Mutating a nanobody against a Eubacterium FeoA domain protein

Target, the FeoA domain protein from Eubacterium: MKKLPLSCVPIGAVGFVDCVADISSKKRLVEMGFTKKARVIPLHISPGGDPVAYFVKGVVIAVRHEDAENILVTIGEE

Starting nanobody, numbered sequentially along its chain: DVQLVESGGGLVQPGGSLRLSCAASESNFSRINMAWYRQGPGEQRELVAVIFTDGGTEYADSVKGRFTISRDNAKNMVYLLMSNLRPEDTAVYYCNRLSGSPWGQGTQVTVSS

Modelled complex:
């Protein structure tokens, strides 16, 4: 299983949340749906390169790079 | 290149149902996550439903409980069963891979009395 930051997942690939790093925003990120085993799909990048829109648990959520790099995910073998 | 042909749209009354079909020309179709998108008048294209290669599904909150995505890997087909349609569901519906390009022509769904 390859683990990487959510910020490194290519657009259209599916990440499965492993954990959120113990940072000040952790509680907010978990409340937004970044919980263990949740599927997260990066859909598009904002003009200027940040934030990125992610599909998670039925909603699209903009997440800045500084938060996304602290969400660890696994990618499927494909 | 991937070719995507959407069909099954039409004019339907509120509360009605439609079943959309998508034919995909993919040799590895069973290994590809597929999705339906829609674009309403003056709106950006939005993700509606996803069907993953493991059979799992995810839906936009606006359609949960009303729409069902399915696939037939033997026929390279993706379907969207739409029930209890509302005027807000009026859009051109597209199928594709996640964050896909190119796009097909889509199929128009119009919900009006």
């Amino acid at each position: 299983m390859k683990k990487l930051p959510l910020s490194c997942v290519p657009i259209g690939a599916v990440g499965f949340v492993d954990c959120v790093a113990d940072i000040s925003s952790k509680k907010r990120l978990v409340e937004m749906g970044f919980t263990k085993k949740a599927r997260v799909i990066p859909l598009h990048i904002s003009p200027g390169g940040d934030p990125v829109a992610y599909f998670v648990k039925g909603v699209v959520i903009a997440v800045r790079h500084e938060d996304a790099e602290n969400i660890l995910v696994t990618i499927g073998e494909e | 290149d991937v070719q995507l042909v959407e069909s099954g749209g039409g004019l339907v009354q509120p509360g009605g149902s439609l079943r959309l079909s998508c034919a995909a020309s993919e040799s590895n179709f069973s290994r590809i996550n597929m999705a339906w998108y829609r674009q309403g008048p003056g709106e950006q294209r939005e993700l509606v439903a996803v069907i993953f290669t493991d059979g799992g599904t995810e839906y936009a909150d606006s359609v949960k409980g009303r729409f069902t995505i399915s696939r037939d890997n033997a026929k390279n087909m993706v379907y969207l069963l739409m029930s209890n349609l509302r005027p807000e569901d009026t859009a051109v519906y597209y199928c594709n891979r996640l964050s896909g390009s190119p796009w097909g022509q889509g199929t128009q769904v119009t919900v009006s009395s």

All structures and binding outcomes here were predicted by computer, not measured.

1. Together, T53S and S99A were predicted to be deleterious relative to the starting design. T53 in CDR2 had grazed target E78, and S99 in CDR3 had grazed target I11 and G12. The variant could not be placed reliably on the target, and such faint original contacts did little to explain why.

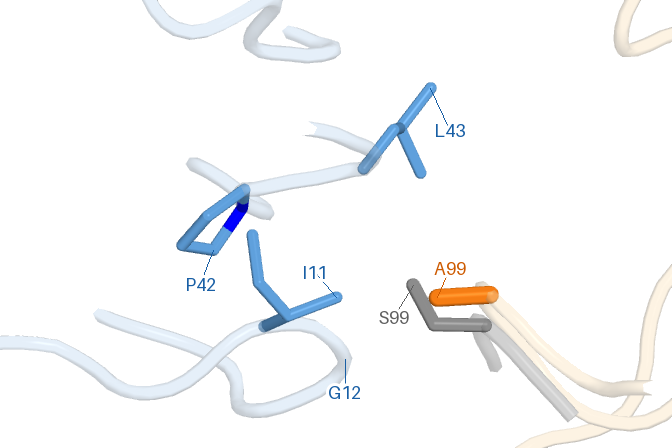
S99A near target I11, G12, P42 and L43, with the old side chain in gray, the new one in orange and the target's residues in blue. Throughout, dashed lines are the polar contacts of just the one model drawn; the text goes by what most predictions agree on, which may be fewer bonds.

2. L98M with S99V was predicted to be strongly deleterious. L98 in CDR3 had rested against target G12 and I41, and the variant had no dependable pose. Flexible methionine may have fitted that nonpolar patch less well than leucine, but valine at 99 could equally have been responsible.

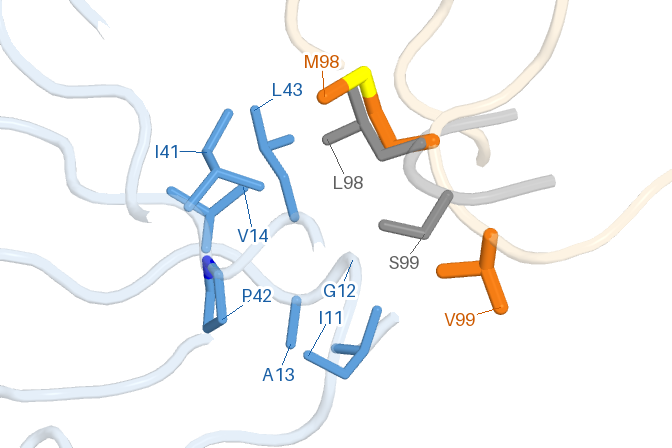
L98M and S99V near target I11, G12, V14 and I41.

3. The single mutation F52L was predicted to be deleterious. The ring of F52 in CDR2 had lain across V14, R39 and I41 on the target's strands. With leucine the binding pose became uncertain, suggesting that this surface needed a broad, flat side chain as well as a hydrophobic one.

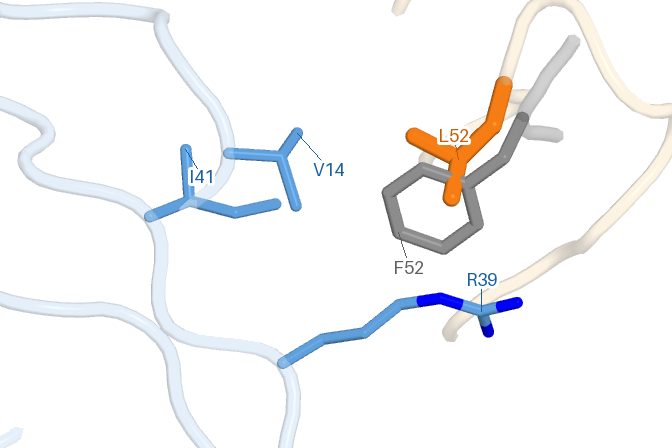
F52L beside target V14, R39 and I41.

4. For D54S, the prediction was strongly deleterious. D54 in CDR2 had formed a salt bridge with target R39, which uncharged serine cannot do. No reliable pose emerged, consistent with that charge pair helping to anchor the loop.

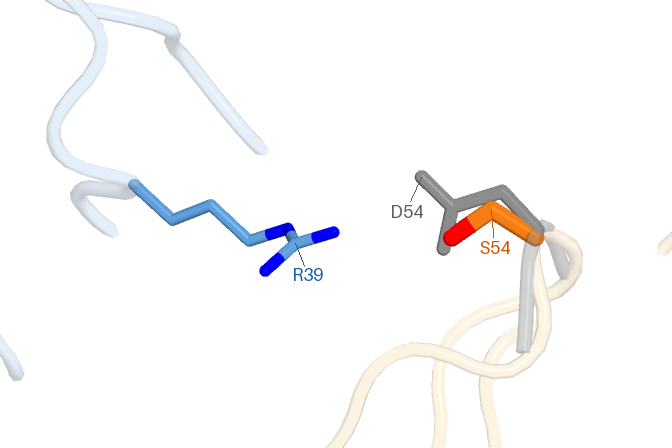
D54S and target R39, with the variant laid onto the earlier design's pose.

5. G56E and S99R were jointly predicted to be beneficial, and this variant became the incumbent. In CDR2, G56 had only brushed target R39, whereas glutamate lay against it, bringing a negative side chain to a positive one. R99 touched target I11 and G12 as lightly as serine had. The visible change was at 56, but the gain could not be assigned to either mutation.

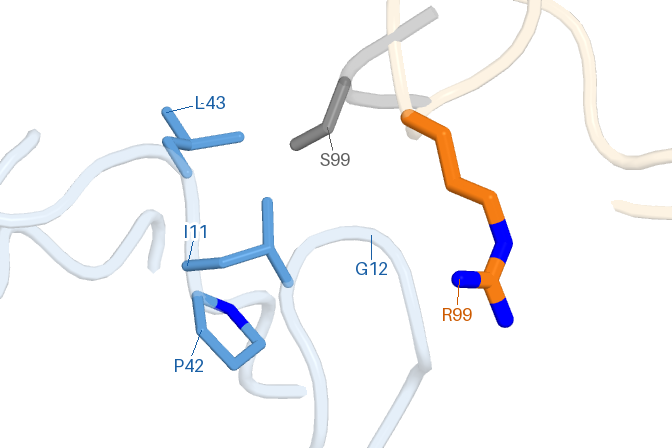
S99R near target I11, G12, P42 and L43.

6. Combining F52Q with E58F was predicted to be strongly deleterious. Glutamine removed the ring covering target V14, R39 and I41, while phenylalanine replaced a CDR2 acid that had skimmed target R39, F55 and K57. The variant had no trustworthy pose. Losing either the nonpolar cover or the negative charge near basic residues might have contributed.

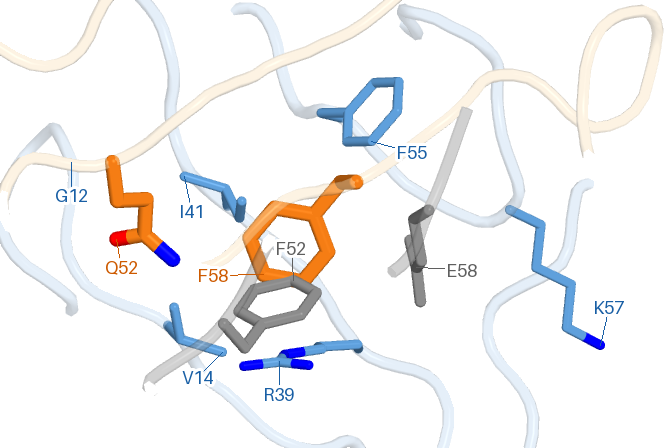
F52Q and E58F near target V14, R39, I41, F55 and K57.

7. I32K was predicted to be beneficial and joined the incumbent. Neither isoleucine nor lysine at this CDR1 position held a consistent contact with the target, so the contacts did not explain the gain.

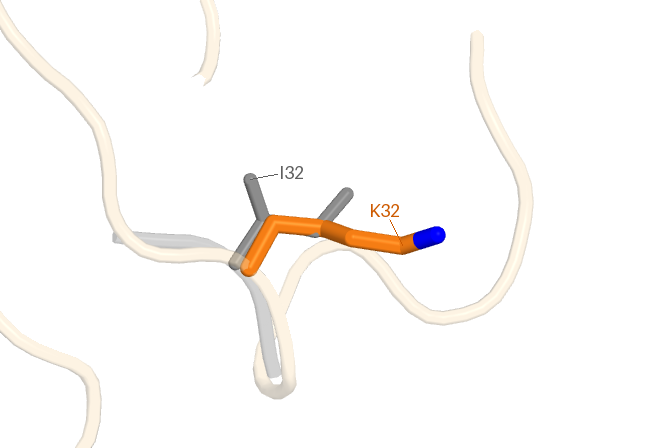
I32K, with no target residue close enough to be drawn.

8. F52I was predicted to be strongly deleterious. Where phenylalanine had covered target V14, R39 and I41, isoleucine merely grazed V14. Binder D54 also lost its salt bridge to target R39, which paired with binder E56 and E58 instead. The ring thus seemed to help position the neighboring acids.

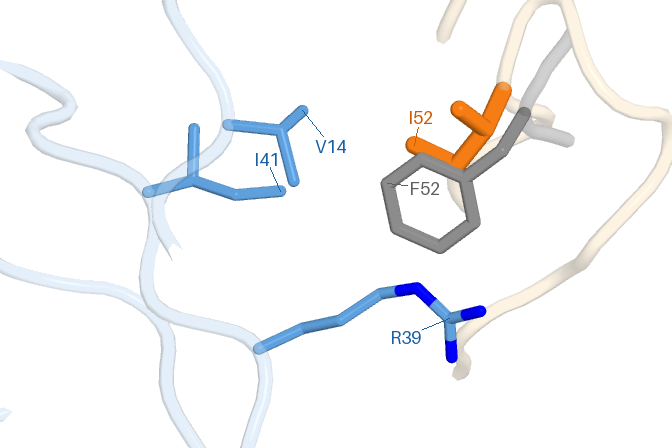
F52I beside target V14, R39 and I41.

9. The CDR2 pair G55D and Y59H was predicted to be beneficial, and both were carried into the incumbent. Position 55 made no lasting target contact before or after, and histidine at 59 brushed target F55 and G58 as tyrosine had. However, binder E58 gained a hydrogen bond to the backbone of target K57. One or both mutations may have acted indirectly by adjusting the loop.

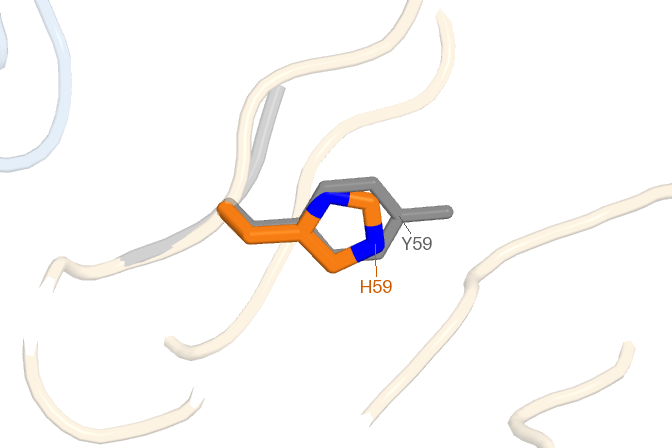
Y59H, with no target residue close enough to be drawn.

10. In the new incumbent, F52I was predicted to be strongly deleterious. Isoleucine lay against target R39 but gave up V14 and I41, and binder E58 replaced D54 in the salt bridge to R39. Binder R99, which in the incumbent hydrogen-bonded to the backbone of target I11 and rested on A13, lost both interactions. Removing the ring apparently disturbed CDR3 as well as CDR2.

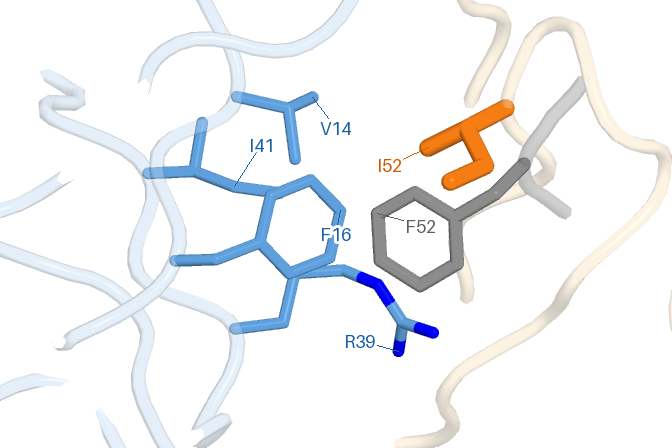
F52I near target V14, F16, R39 and I41.

11. N33Y with R99G was predicted to be strongly deleterious. In CDR1, N33 had only grazed target V14 and E78, whereas tyrosine pressed against V14, E77 and E78 and hydrogen-bonded to the E77 backbone. Glycine at 99, however, lost the bond to target I11 and the packing against G12 and A13, keeping just a light touch on G12. Binder E58 lost its bond to target K57 too. These losses may have outweighed anything tyrosine offered.

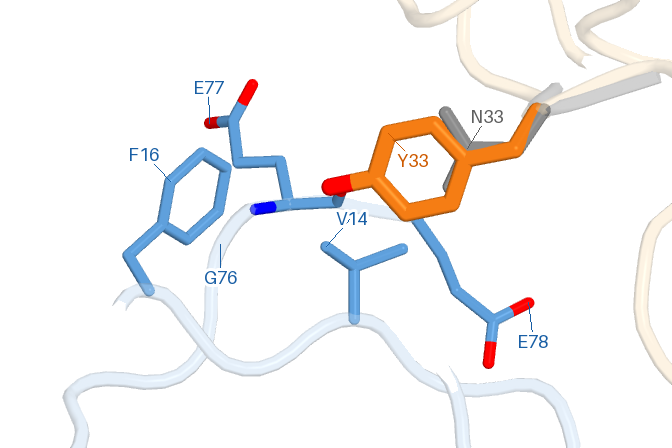
N33Y near target V14, F16, E77 and E78.

12. The reversion K32I was predicted to be deleterious. In the incumbent, K32 lay against target E78, but isoleucine made no regular contact. Binder R99 lost its bond to target I11, although framework D61 gained contact with target V59. Lysine had now been preferred in two backgrounds, perhaps because its positive charge suited the target's acidic C-terminus.

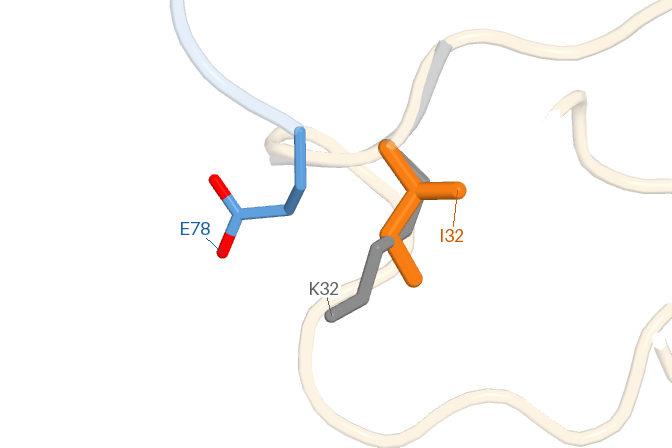
K32I near target E78.

13. E58D was predicted to be neutral, so the incumbent kept glutamate. Aspartate preserved the hydrogen bond to the backbone of target K57 and nestled against target F55 and K57, while binder N33 settled against target E78. Either acid appeared adequate, and the additional packing brought no evident advantage.

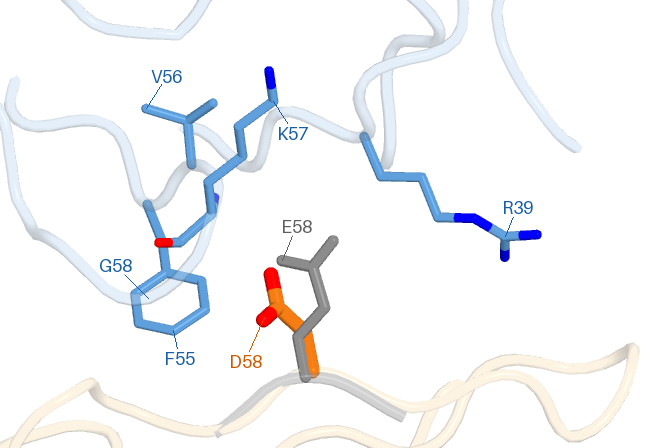
E58D near target R39, F55, K57 and G58.

14. When F52D was paired with L98Y, the effect was predicted to be strongly deleterious. Both original side chains had leaned on target I41, and no credible pose was found without them. A charge facing the nonpolar target V14 and I41, a bulkier ring beside target G12, or both could have been the cause.

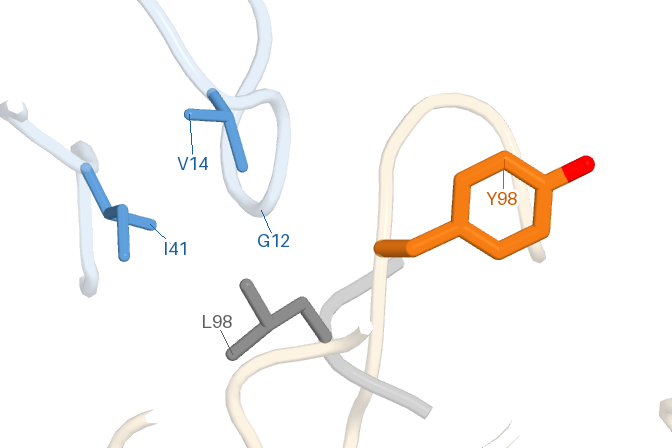
L98Y near target G12, V14 and I41.

15. D54F was predicted to be strongly deleterious. The salt bridge to target R39 disappeared, and phenylalanine found no stable contact. Binder E56 and E58 paired with R39 instead and N33 met target E78, but E58 lost its bond to target K57. Taken with D54S, this suggested that the neighboring acids could not substitute for the one at 54.

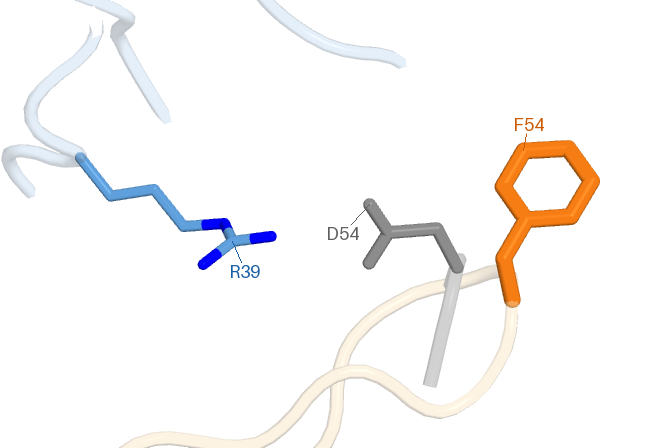
D54F beside target R39.

16. The prediction for R31K with E58H was strongly deleterious. R31 in CDR1 had just brushed target E78, while E58 had hydrogen-bonded to the backbone of target K57. The variant's placement was uncertain. Losing the acid at 58 was a plausible cause, though the conservative change at 31 could not be excluded.

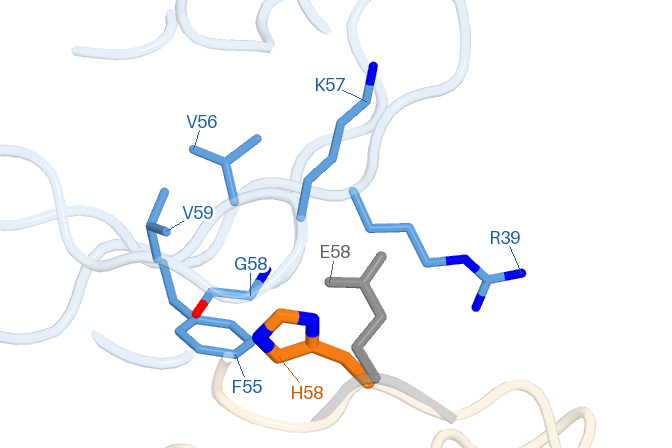
E58H near target R39, F55, K57 and G58, with the variant laid onto the earlier design's pose.

17. K32R and V50I together were predicted to be strongly deleterious. Arginine only skimmed target E78, where lysine had sat closely, and CDR2 position 50 shifted from target I41 to F55. Binder R99 gained contact with target E78, but its bond to target I11 was lost, as was the bond from binder E58 to target K57. One or both larger side chains may have nudged the nanobody out of register.

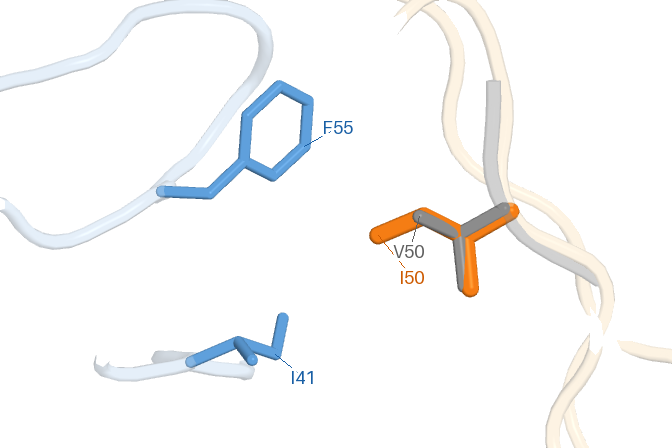
V50I near target I41 and F55.

18. F52Y with R99M was predicted to be strongly deleterious. Tyrosine still covered target V14, R39 and I41. Methionine lay against target I11, G12 and L43, but the hydrogen bond to I11 was gone. Framework L47 also left target L43, binder V50 left target I41, and binder E58 lost its bond to target K57. The contacts cast more suspicion on methionine, although tyrosine was never tested alone.

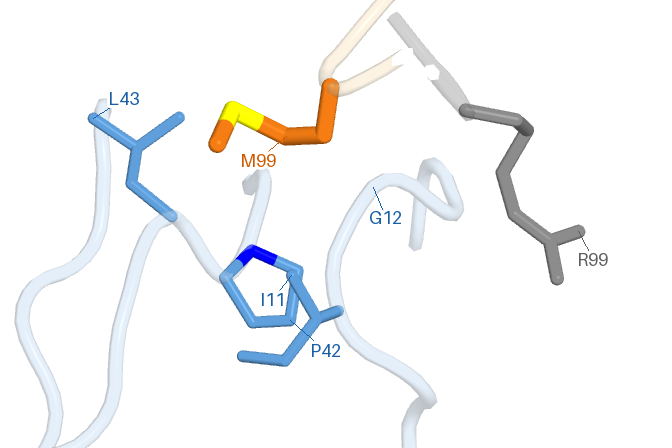
R99M near target I11, G12, P42 and L43, with the old binder laid onto the new pose.

19. E56Q with L98Q was predicted to be strongly deleterious. Q56 still rested on target R39, though without a charge, while Q98 only brushed target G12, I41 and E78. Binder L47 and V50 lost their hold on target L43 and I41, respectively, and binder R99 lost its bond to target I11. A polar residue at 98 may have loosened the hydrophobic patch, with the missing charge at 56 possibly contributing.

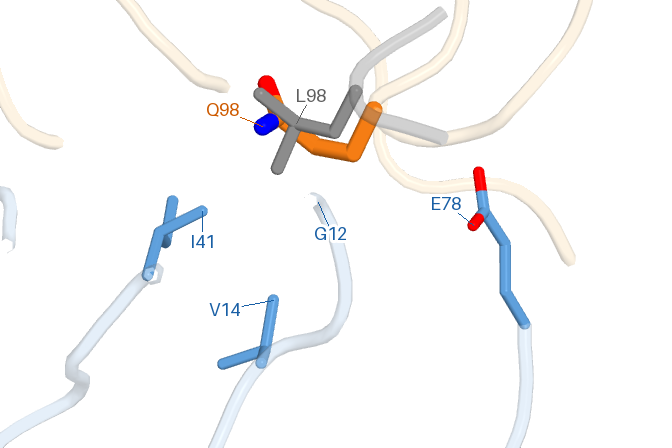
L98Q near target G12, V14, I41 and E78.

The best design overall was variant 9, carrying I32K, G55D, G56E, Y59H and S99R. It had a confidently modelled interface and was predicted to be a large improvement on the start.

Final sequence: DVQLVESGGGLVQPGGSLRLSCAASESNFSRKNMAWYRQGPGEQRELVAVIFTDDETEHADSVKGRFTISRDNAKNMVYLLMSNLRPEDTAVYYCNRLRGSPWGQGTQVTVSS

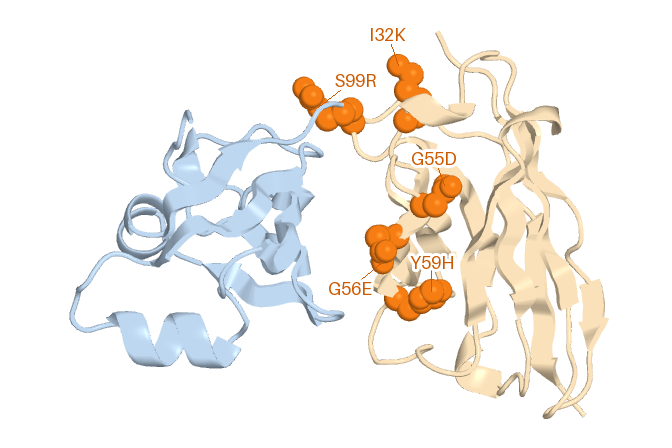
The final complex, with the target in pale blue, the binder in pale orange and the side chains that differ from the start as orange spheres.

The predictions favored a binder that covered the target's nonpolar strand surface with closely fitting side chains: F52 over target V14, R39 and I41, L98 against G12 and I41, V50 against I41, and framework L47 against L43 and F55. Around the target's basic residues they favored acids, with binder D54 forming the salt bridge to R39, E56 alongside, and glutamate or aspartate at 58 bonding to the K57 backbone. Framework D61 added a backbone hydrogen bond to target G58. Basic side chains suited other edges of the site, with binder K32 at target E78 and R99 bonding to the I11 backbone.

The clearest changes to avoid were replacing F52 with an aliphatic residue, removing the acid at 54 and returning to isoleucine at 32. Replacing L98 or R99, enlarging V50 or giving up the acid at 58 also fared poorly in the predictions, though only in combination with other mutations.